Side-chain swaps in a minibinder against a DUF3052 domain-containing protein

The target was a DUF3052 domain-containing protein from the Terrabacteria group.

Target sequence: MSDPPAAAGKLQLQSGQTVALLNCPRALERTLLNDVDGLRRMDRDPASADAVIAFVIRSDELSTVARPAIDAGRRDALAWLAYPKGGRLGTDLNRDSLRAALEADGVQPVRQVALDDVWSALRLRPR

Starting binder sequence: SLRARIARLVERLRRRMPPGELEAALRVARERAAARAGPNSLRALRDEYEYVLWLNMPEDEDDDEAEEQ

Predicted complex (target, then binder):
Amino acid sequence: MSDPPAAAGKLQLQSGQTVALLNCPRALERTLLNDVDGLRRMDRDPASADAVIAFVIRSDELSTVARPAIDAGRRDALAWLAYPKGGRLGTDLNRDSLRAALEADGVQPVRQVALDDVWSALRLRPR
Amino acid sequence: SLRARIARLVERLRRRMPPGELEAALRVARERAAARAGPNSLRALRDEYEYVLWLNMPEDEDDDEAEEQ
């Protein structure tokens, strides 16, 4: 119909919110920050951010880069885990392993959105 | 509306699973939503139906629908 929602809209980011963007690709970072006026970065204290979005390529990043987003999901905050589609970027992540790891940590995906041609994001809710 | 979104989620699920499995999945989802947020939370119900849909989507399919935002 009209303009499709930008990635920031799909992620439900709103003007004036604080956001932690963890391991975010540079080009997508610029897109998100340009699309939403007044987003404030809180990468150094993600537990205090309104939104936490972690970008992971490899499974060993789930216990590190993704930890703050998983914790935010357990708190029912605005939490997303982004990963490459269709094996792009040499990812070893797949849907079954992501689901199993997330559920073991007390969260579940409740929505998947495309951020761009490479990245999808999973909305995390408490399990 | 949230009710309209829930109805669309049910229709999408109906296309992906046999009727008996659908009824069982929706019953479990309703129970899970009620346990988390009480019997009247449409947001929790939407979330649990979205989880079931995600479990039943092909791995490479993205949910690109933005109208629910």

All structures were predicted, and each effect came from comparing modelled interfaces rather than from measurement.

The first variant changed the binder from D to S at position 62, and the swap was expected to help. In the binder's C-terminal tail, D62 had formed a salt bridge with target K85 and hydrogen bonds with Q112 and S120. The smaller serine instead lay against target V113 and A114 and hydrogen-bonded to the A114 backbone, perhaps fitting this strand more closely. This variant became the current lead.

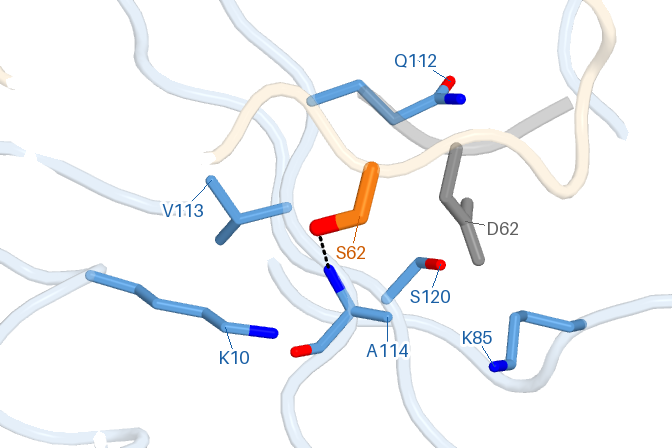
D to S at position 62, with the old side chain gray, the new one orange, and target residues including K85, Q112 and A114 blue. Dashes in these pictures mark polar contacts in a single prediction; the description keeps to bonds found in a majority of the models.

Swapping P to L at position 58 and E to R at position 65 was expected to hurt badly. The backbones of these tail residues had hydrogen-bonded to target Q112 and R111, respectively, but the variant could not be placed reliably. Lost proline rigidity or a positive charge near R111 may have been responsible.

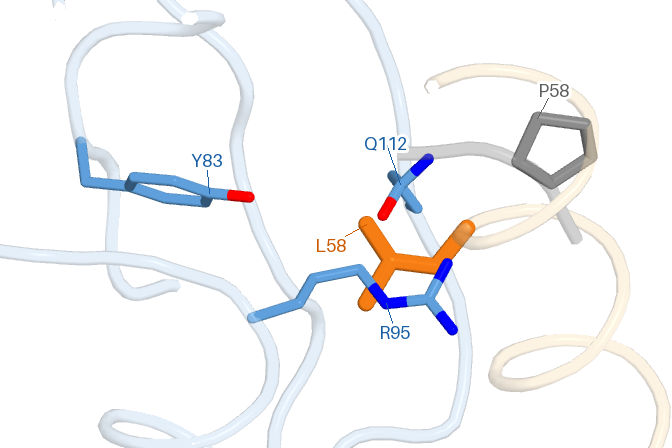
P to L at position 58, overlaid on the earlier pose beside target Y83, R95 and Q112.

R to A at position 46, paired with E to W at position 67, was expected to hurt. Alanine removed a helix 3 charge near target R125, and tryptophan rested against target Q12 and R111, which E67 had only grazed. Both changes looked reasonable, but binder P58 lost its backbone hydrogen bond to target Q112.

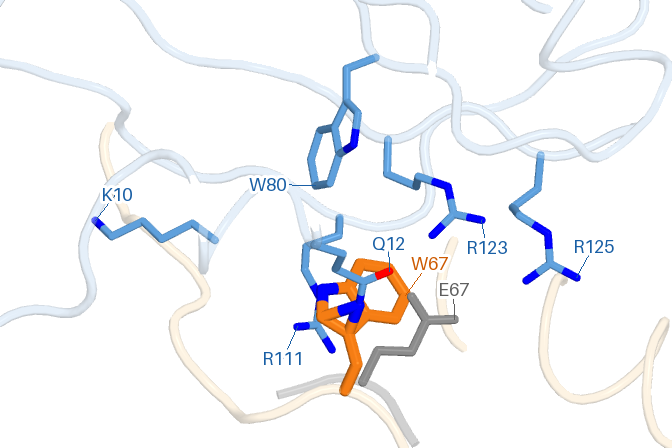
E to W at position 67, with target residues including Q12 and R111.

On its own, R to L at position 46 was also expected to hurt. Leucine found no lasting partner, binder Y51 lost contact with target R99, and the binder's P58 bond disappeared again. Removing the like charge near target R125 was evidently not enough.

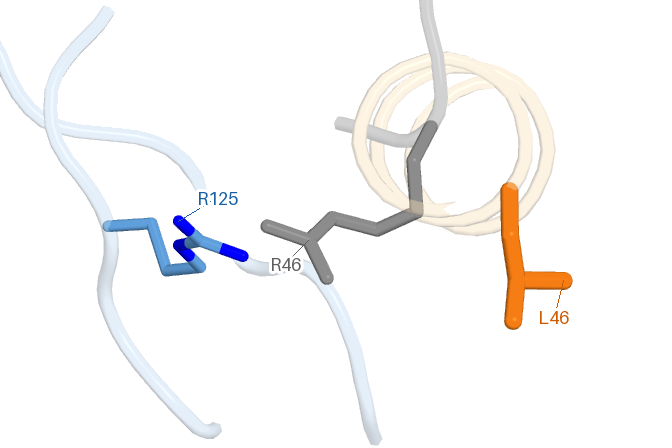
R to L at position 46, shown with target R125.

At the end of helix 3, L to K at position 55 was expected to hurt. The leucine backbone had hydrogen-bonded to target R95, whereas lysine only brushed R95 and R99. A positive side chain probably suited these two arginines poorly.

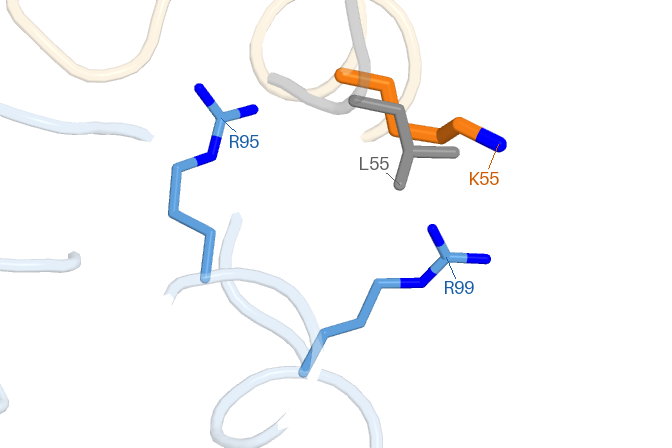
L to K at position 55, near target R95 and R99.

The swap of Y to M at position 51 was expected to hurt severely. From helix 3, the tyrosine had lain against target R99, Q108 and P109 and hydrogen-bonded to E103. Methionine, which offered neither ring nor hydroxyl, left the binder without a dependable placement.

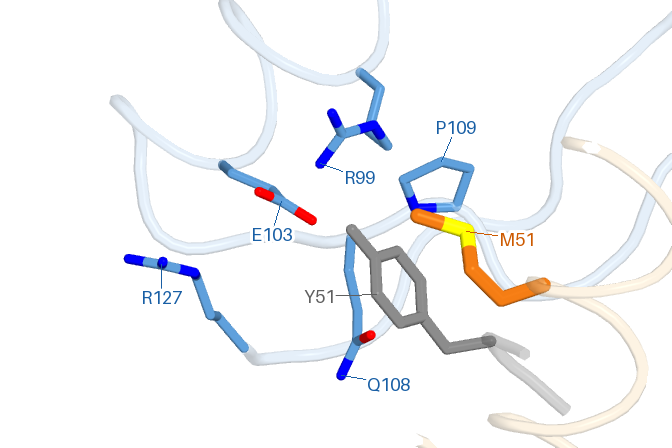
Y to M at position 51, among target R99, E103, Q108 and P109.

Together, E to D at position 50 and D to L at position 64 were expected to hurt. The shorter D50 still touched target V110 but lacked the salt bridge to R125. In the tail, L64 traded a salt bridge with target K10 for a backbone pairing with Q112. The binder shifted, and its P58, E59 and E61 lost their backbone bonds to target Q112.

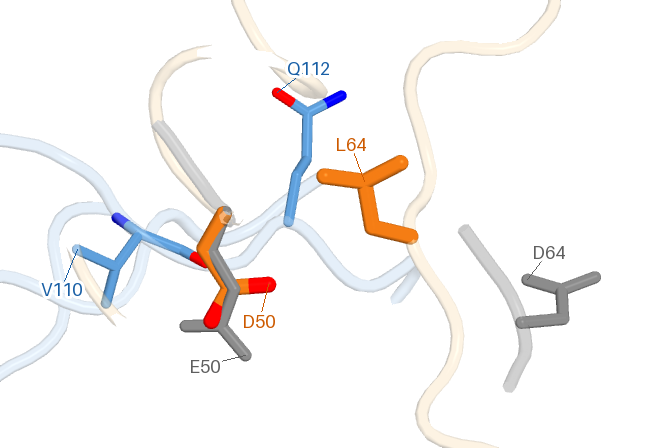
E to D at position 50 and D to L at position 64, overlaid in the new pose with target V110 and Q112.

A variant carrying D to S at position 64 and E to L at position 67 was likewise expected to hurt. Binder L67 took over the contacts D64 had made with target P5 and K10, but could not replace the salt bridge, and S64 made no stable contact. Binder E65 also lost its backbone bond to target R111.

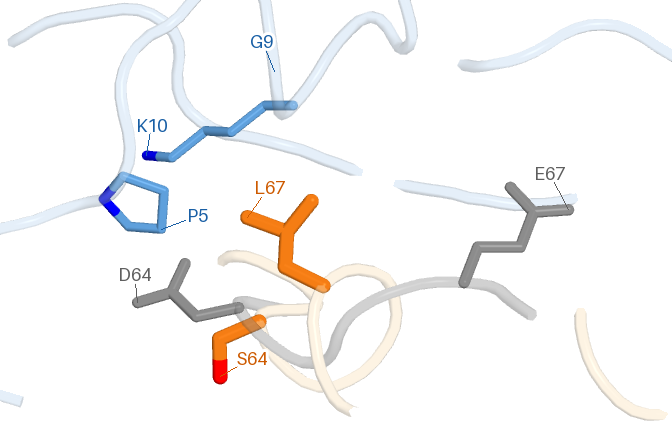
D to S at position 64 and E to L at position 67, overlaid in the new pose with target P5, G9 and K10.

Changing Y to R at position 51 along with E to K at position 65 was expected to hurt. In a shifted pose, the arginine formed a salt bridge with target D96 and gave up the tyrosine's contacts with E103, Q108 and P109. Binder K65 lost the backbone bond to target R111. The new charge pair apparently did not cover these losses.

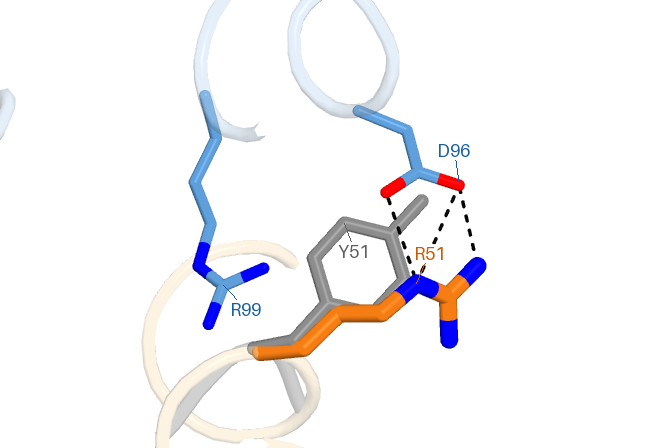
Y to R at position 51, overlaid in the new pose with target D96 and R99.

E to Y at position 59 with E to K at position 67 was expected to hurt greatly. Binder E59 had leaned on target R95 and hydrogen-bonded to Y83 and Q112, while binder E67 skimmed target R111. No reliable complex emerged, possibly because both swaps removed acids facing arginines.

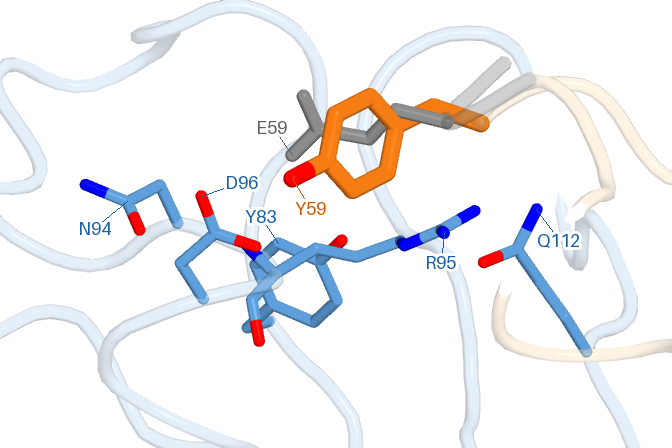
E to Y at position 59, overlaid on the earlier pose near target Y83, R95 and Q112.

The next swap, Y to F at position 51, was expected to hurt sharply. Phenylalanine kept the ring but lacked the hydroxyl that had bonded to target E103, and the binder's placement became uncertain. Alongside the methionine and arginine results, this suggested that the hydrogen bond helped anchor helix 3.

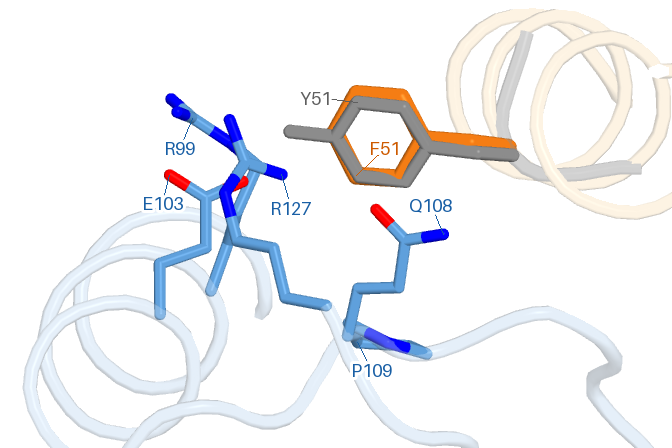
Y to F at position 51, overlaid on the earlier pose among target R99, E103, Q108 and P109.

Combining E to R at position 59 with E to I at position 61 was expected to hurt heavily. Both glutamates had made backbone hydrogen bonds to target Q112, and the variant had no trustworthy pose. Repulsion between the new arginine and target R95 was plausible, though neither swap was tested alone.

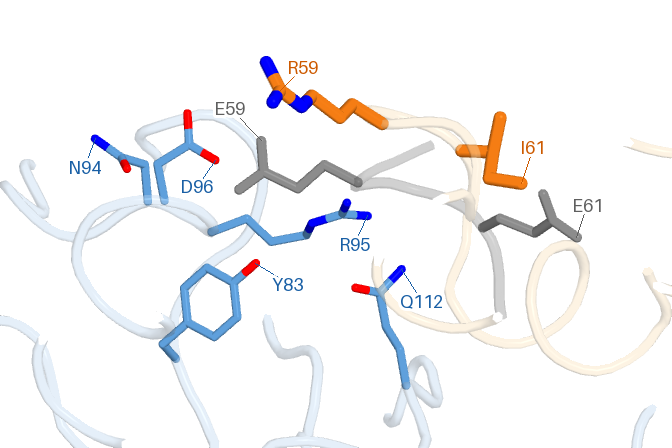
E to R at position 59 and E to I at position 61, overlaid on the earlier pose near target R95 and Q112.

R to T at position 46 plus Q to F at position 69 was expected to help. Neither new residue held a consistent target contact, so the cause was unclear. Elsewhere on helix 3, E50 gained a salt bridge with target R111 and D47 met target V110, although binder R43 now brought a like charge near target R125. Both swaps were carried into the current lead.

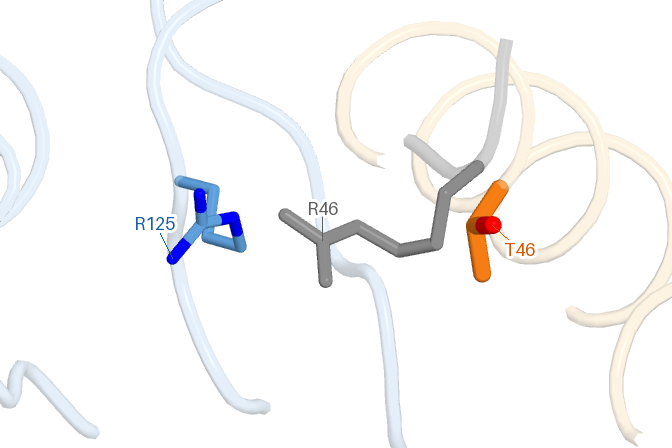
R to T at position 46, shown with target R125.

Swapping E to G at position 50 and S to L at position 62 was expected to help substantially. Glycine gave up the salt bridge to target R111 and most of the contact with V110, while leucine lay against target Q112 instead of V113 and A114. The binder shifted: its W54 reached target L98, its R5 met target R111, and its D63 formed a salt bridge with target K85. This reseating may have outweighed the backbone bonds to Q112 lost by binder E59 and E61. The variant became the current lead.

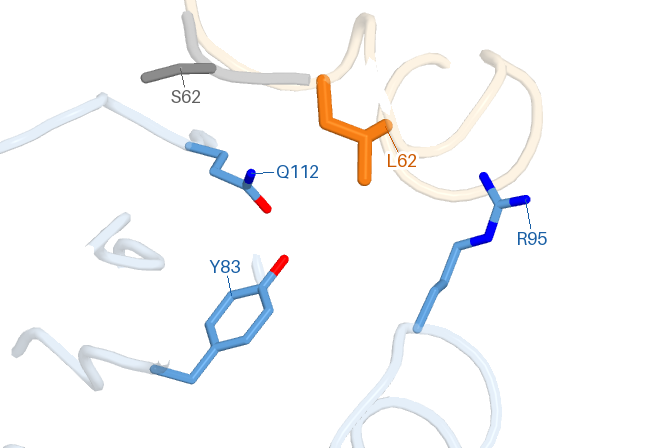
S to L at position 62, overlaid in the new pose with target Y83, R95 and Q112.

In the tail, M to N at position 57 and E to M at position 68 were expected to hurt considerably. N57 kept the backbone bond to target R95, but M68 touched target P5 instead of bonding to R111. Binder D64 also lost its salt bridge with target R111 and its backbone pairing with Q112, suggesting a looser hold on that strand.

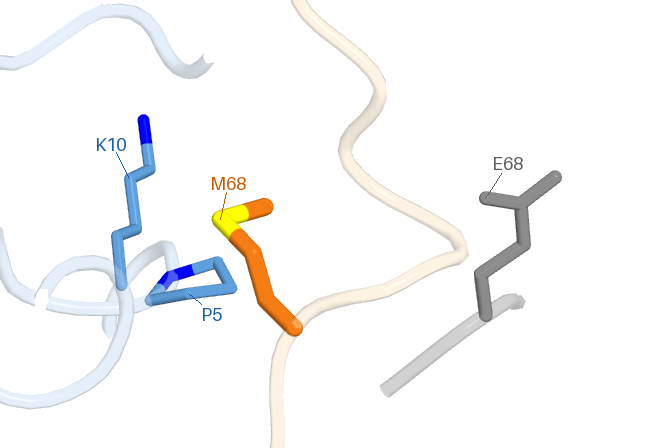
E to M at position 68, overlaid in the new pose with target P5 and K10.

In helix 1, R to Y at position 5 was expected to hurt. The arginine had rested against target R111 despite their like charges, whereas tyrosine scarcely reached it. Binder E68 lost its bond to R111 and binder F69 left target P5 and K10, so R5 may have helped position the tail.

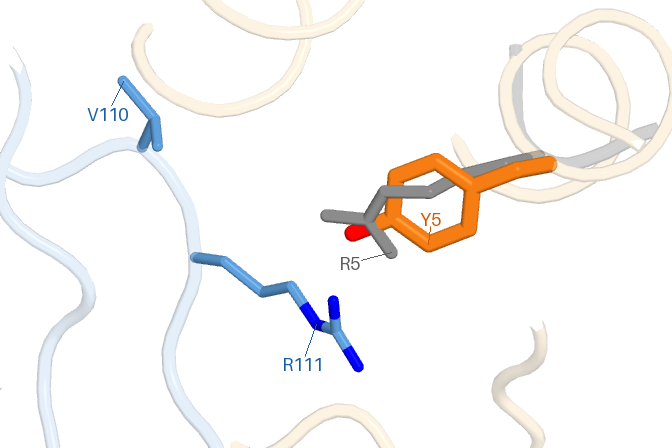
R to Y at position 5, near target V110 and R111.

N to D at position 56 was expected to hurt markedly. This helix 3 asparagine had made only glancing contact with target R95, and an acid might have seemed a good match, yet the variant could not be placed with confidence. The contacts did not explain the result.

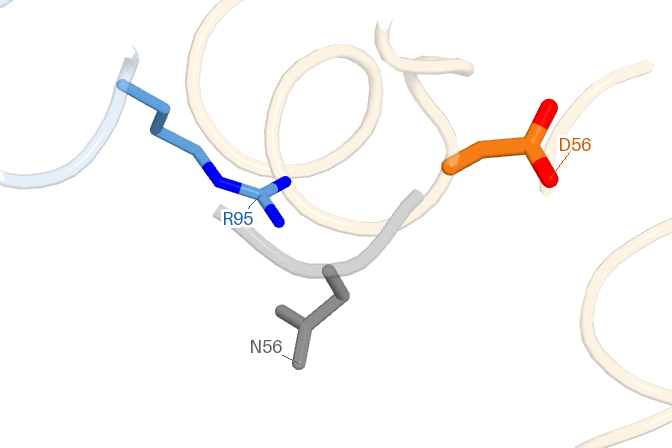
N to D at position 56, overlaid on the earlier pose beside target R95.

Changing L to T at position 62 was expected to hurt. Threonine touched target V113 and A114 as well as Q112, and binder E59 and E61 regained their backbone bonds. However, the binder lost its W54 contact with target L98, its R5 contact with target R111 and its D63 salt bridge with target K85. Leucine therefore seemed to matter for the arrangement it supported more than for its own contacts.

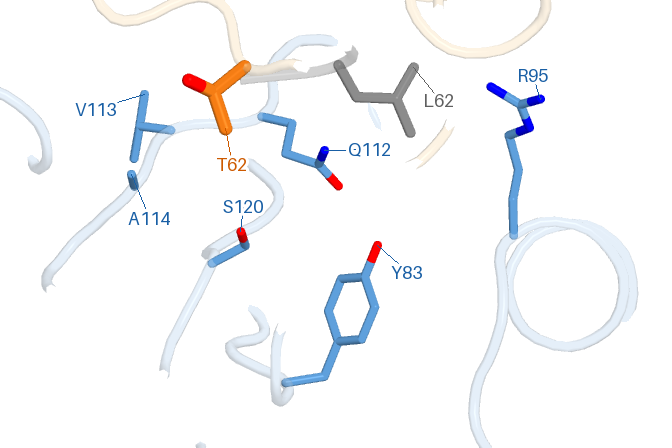
L to T at position 62, with target residues including Q112, V113 and A114.

The best design overall carried R to T at position 46, E to G at position 50, D to L at position 62 (by way of serine) and Q to F at position 69. Together these swaps were expected to help greatly relative to the start, and the interface was modelled with confidence.

Final binder sequence: SLRARIARLVERLRRRMPPGELEAALRVARERAAARAGPNSLRALTDEYGYVLWLNMPEDELDDEAEEF

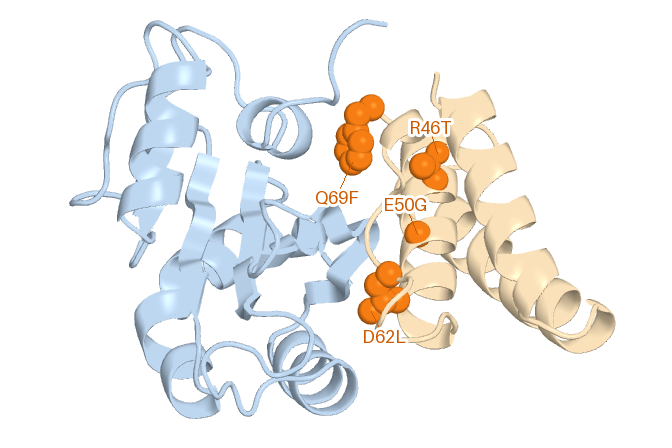
The whole final complex, with the target pale blue, the binder pale orange and side chains that differ from the start as orange spheres.

Overall, the predictions favored a binder anchored by aromatic residues on helix 3. Position 51 needed tyrosine, with its ring against target Q108 and P109 and its hydroxyl bonded to E103. Binder W54, never itself swapped, sat among target R95, L98, R99, P109 and L122, and the likewise untested binder D47 paired with target R125. Leucine was preferred to lysine at position 55, and arginine to tyrosine at position 5.

In the tail, the predictions favored acids facing basic residues: binder E59 at target R95, binder D63 at target K85 and binder D64 at target R111. They also favored leucine over threonine at position 62, beside target Q112. Binder T46, G50 and F69 belonged to the best design, with F69 ending against target P5, K10, R111 and V113, but none was tested alone. The models argued against replacing binder Y51, putting aspartate at position 56, exchanging the acids at positions 59 and 64, or assuming that removing a like-charge pair would by itself improve predicted binding.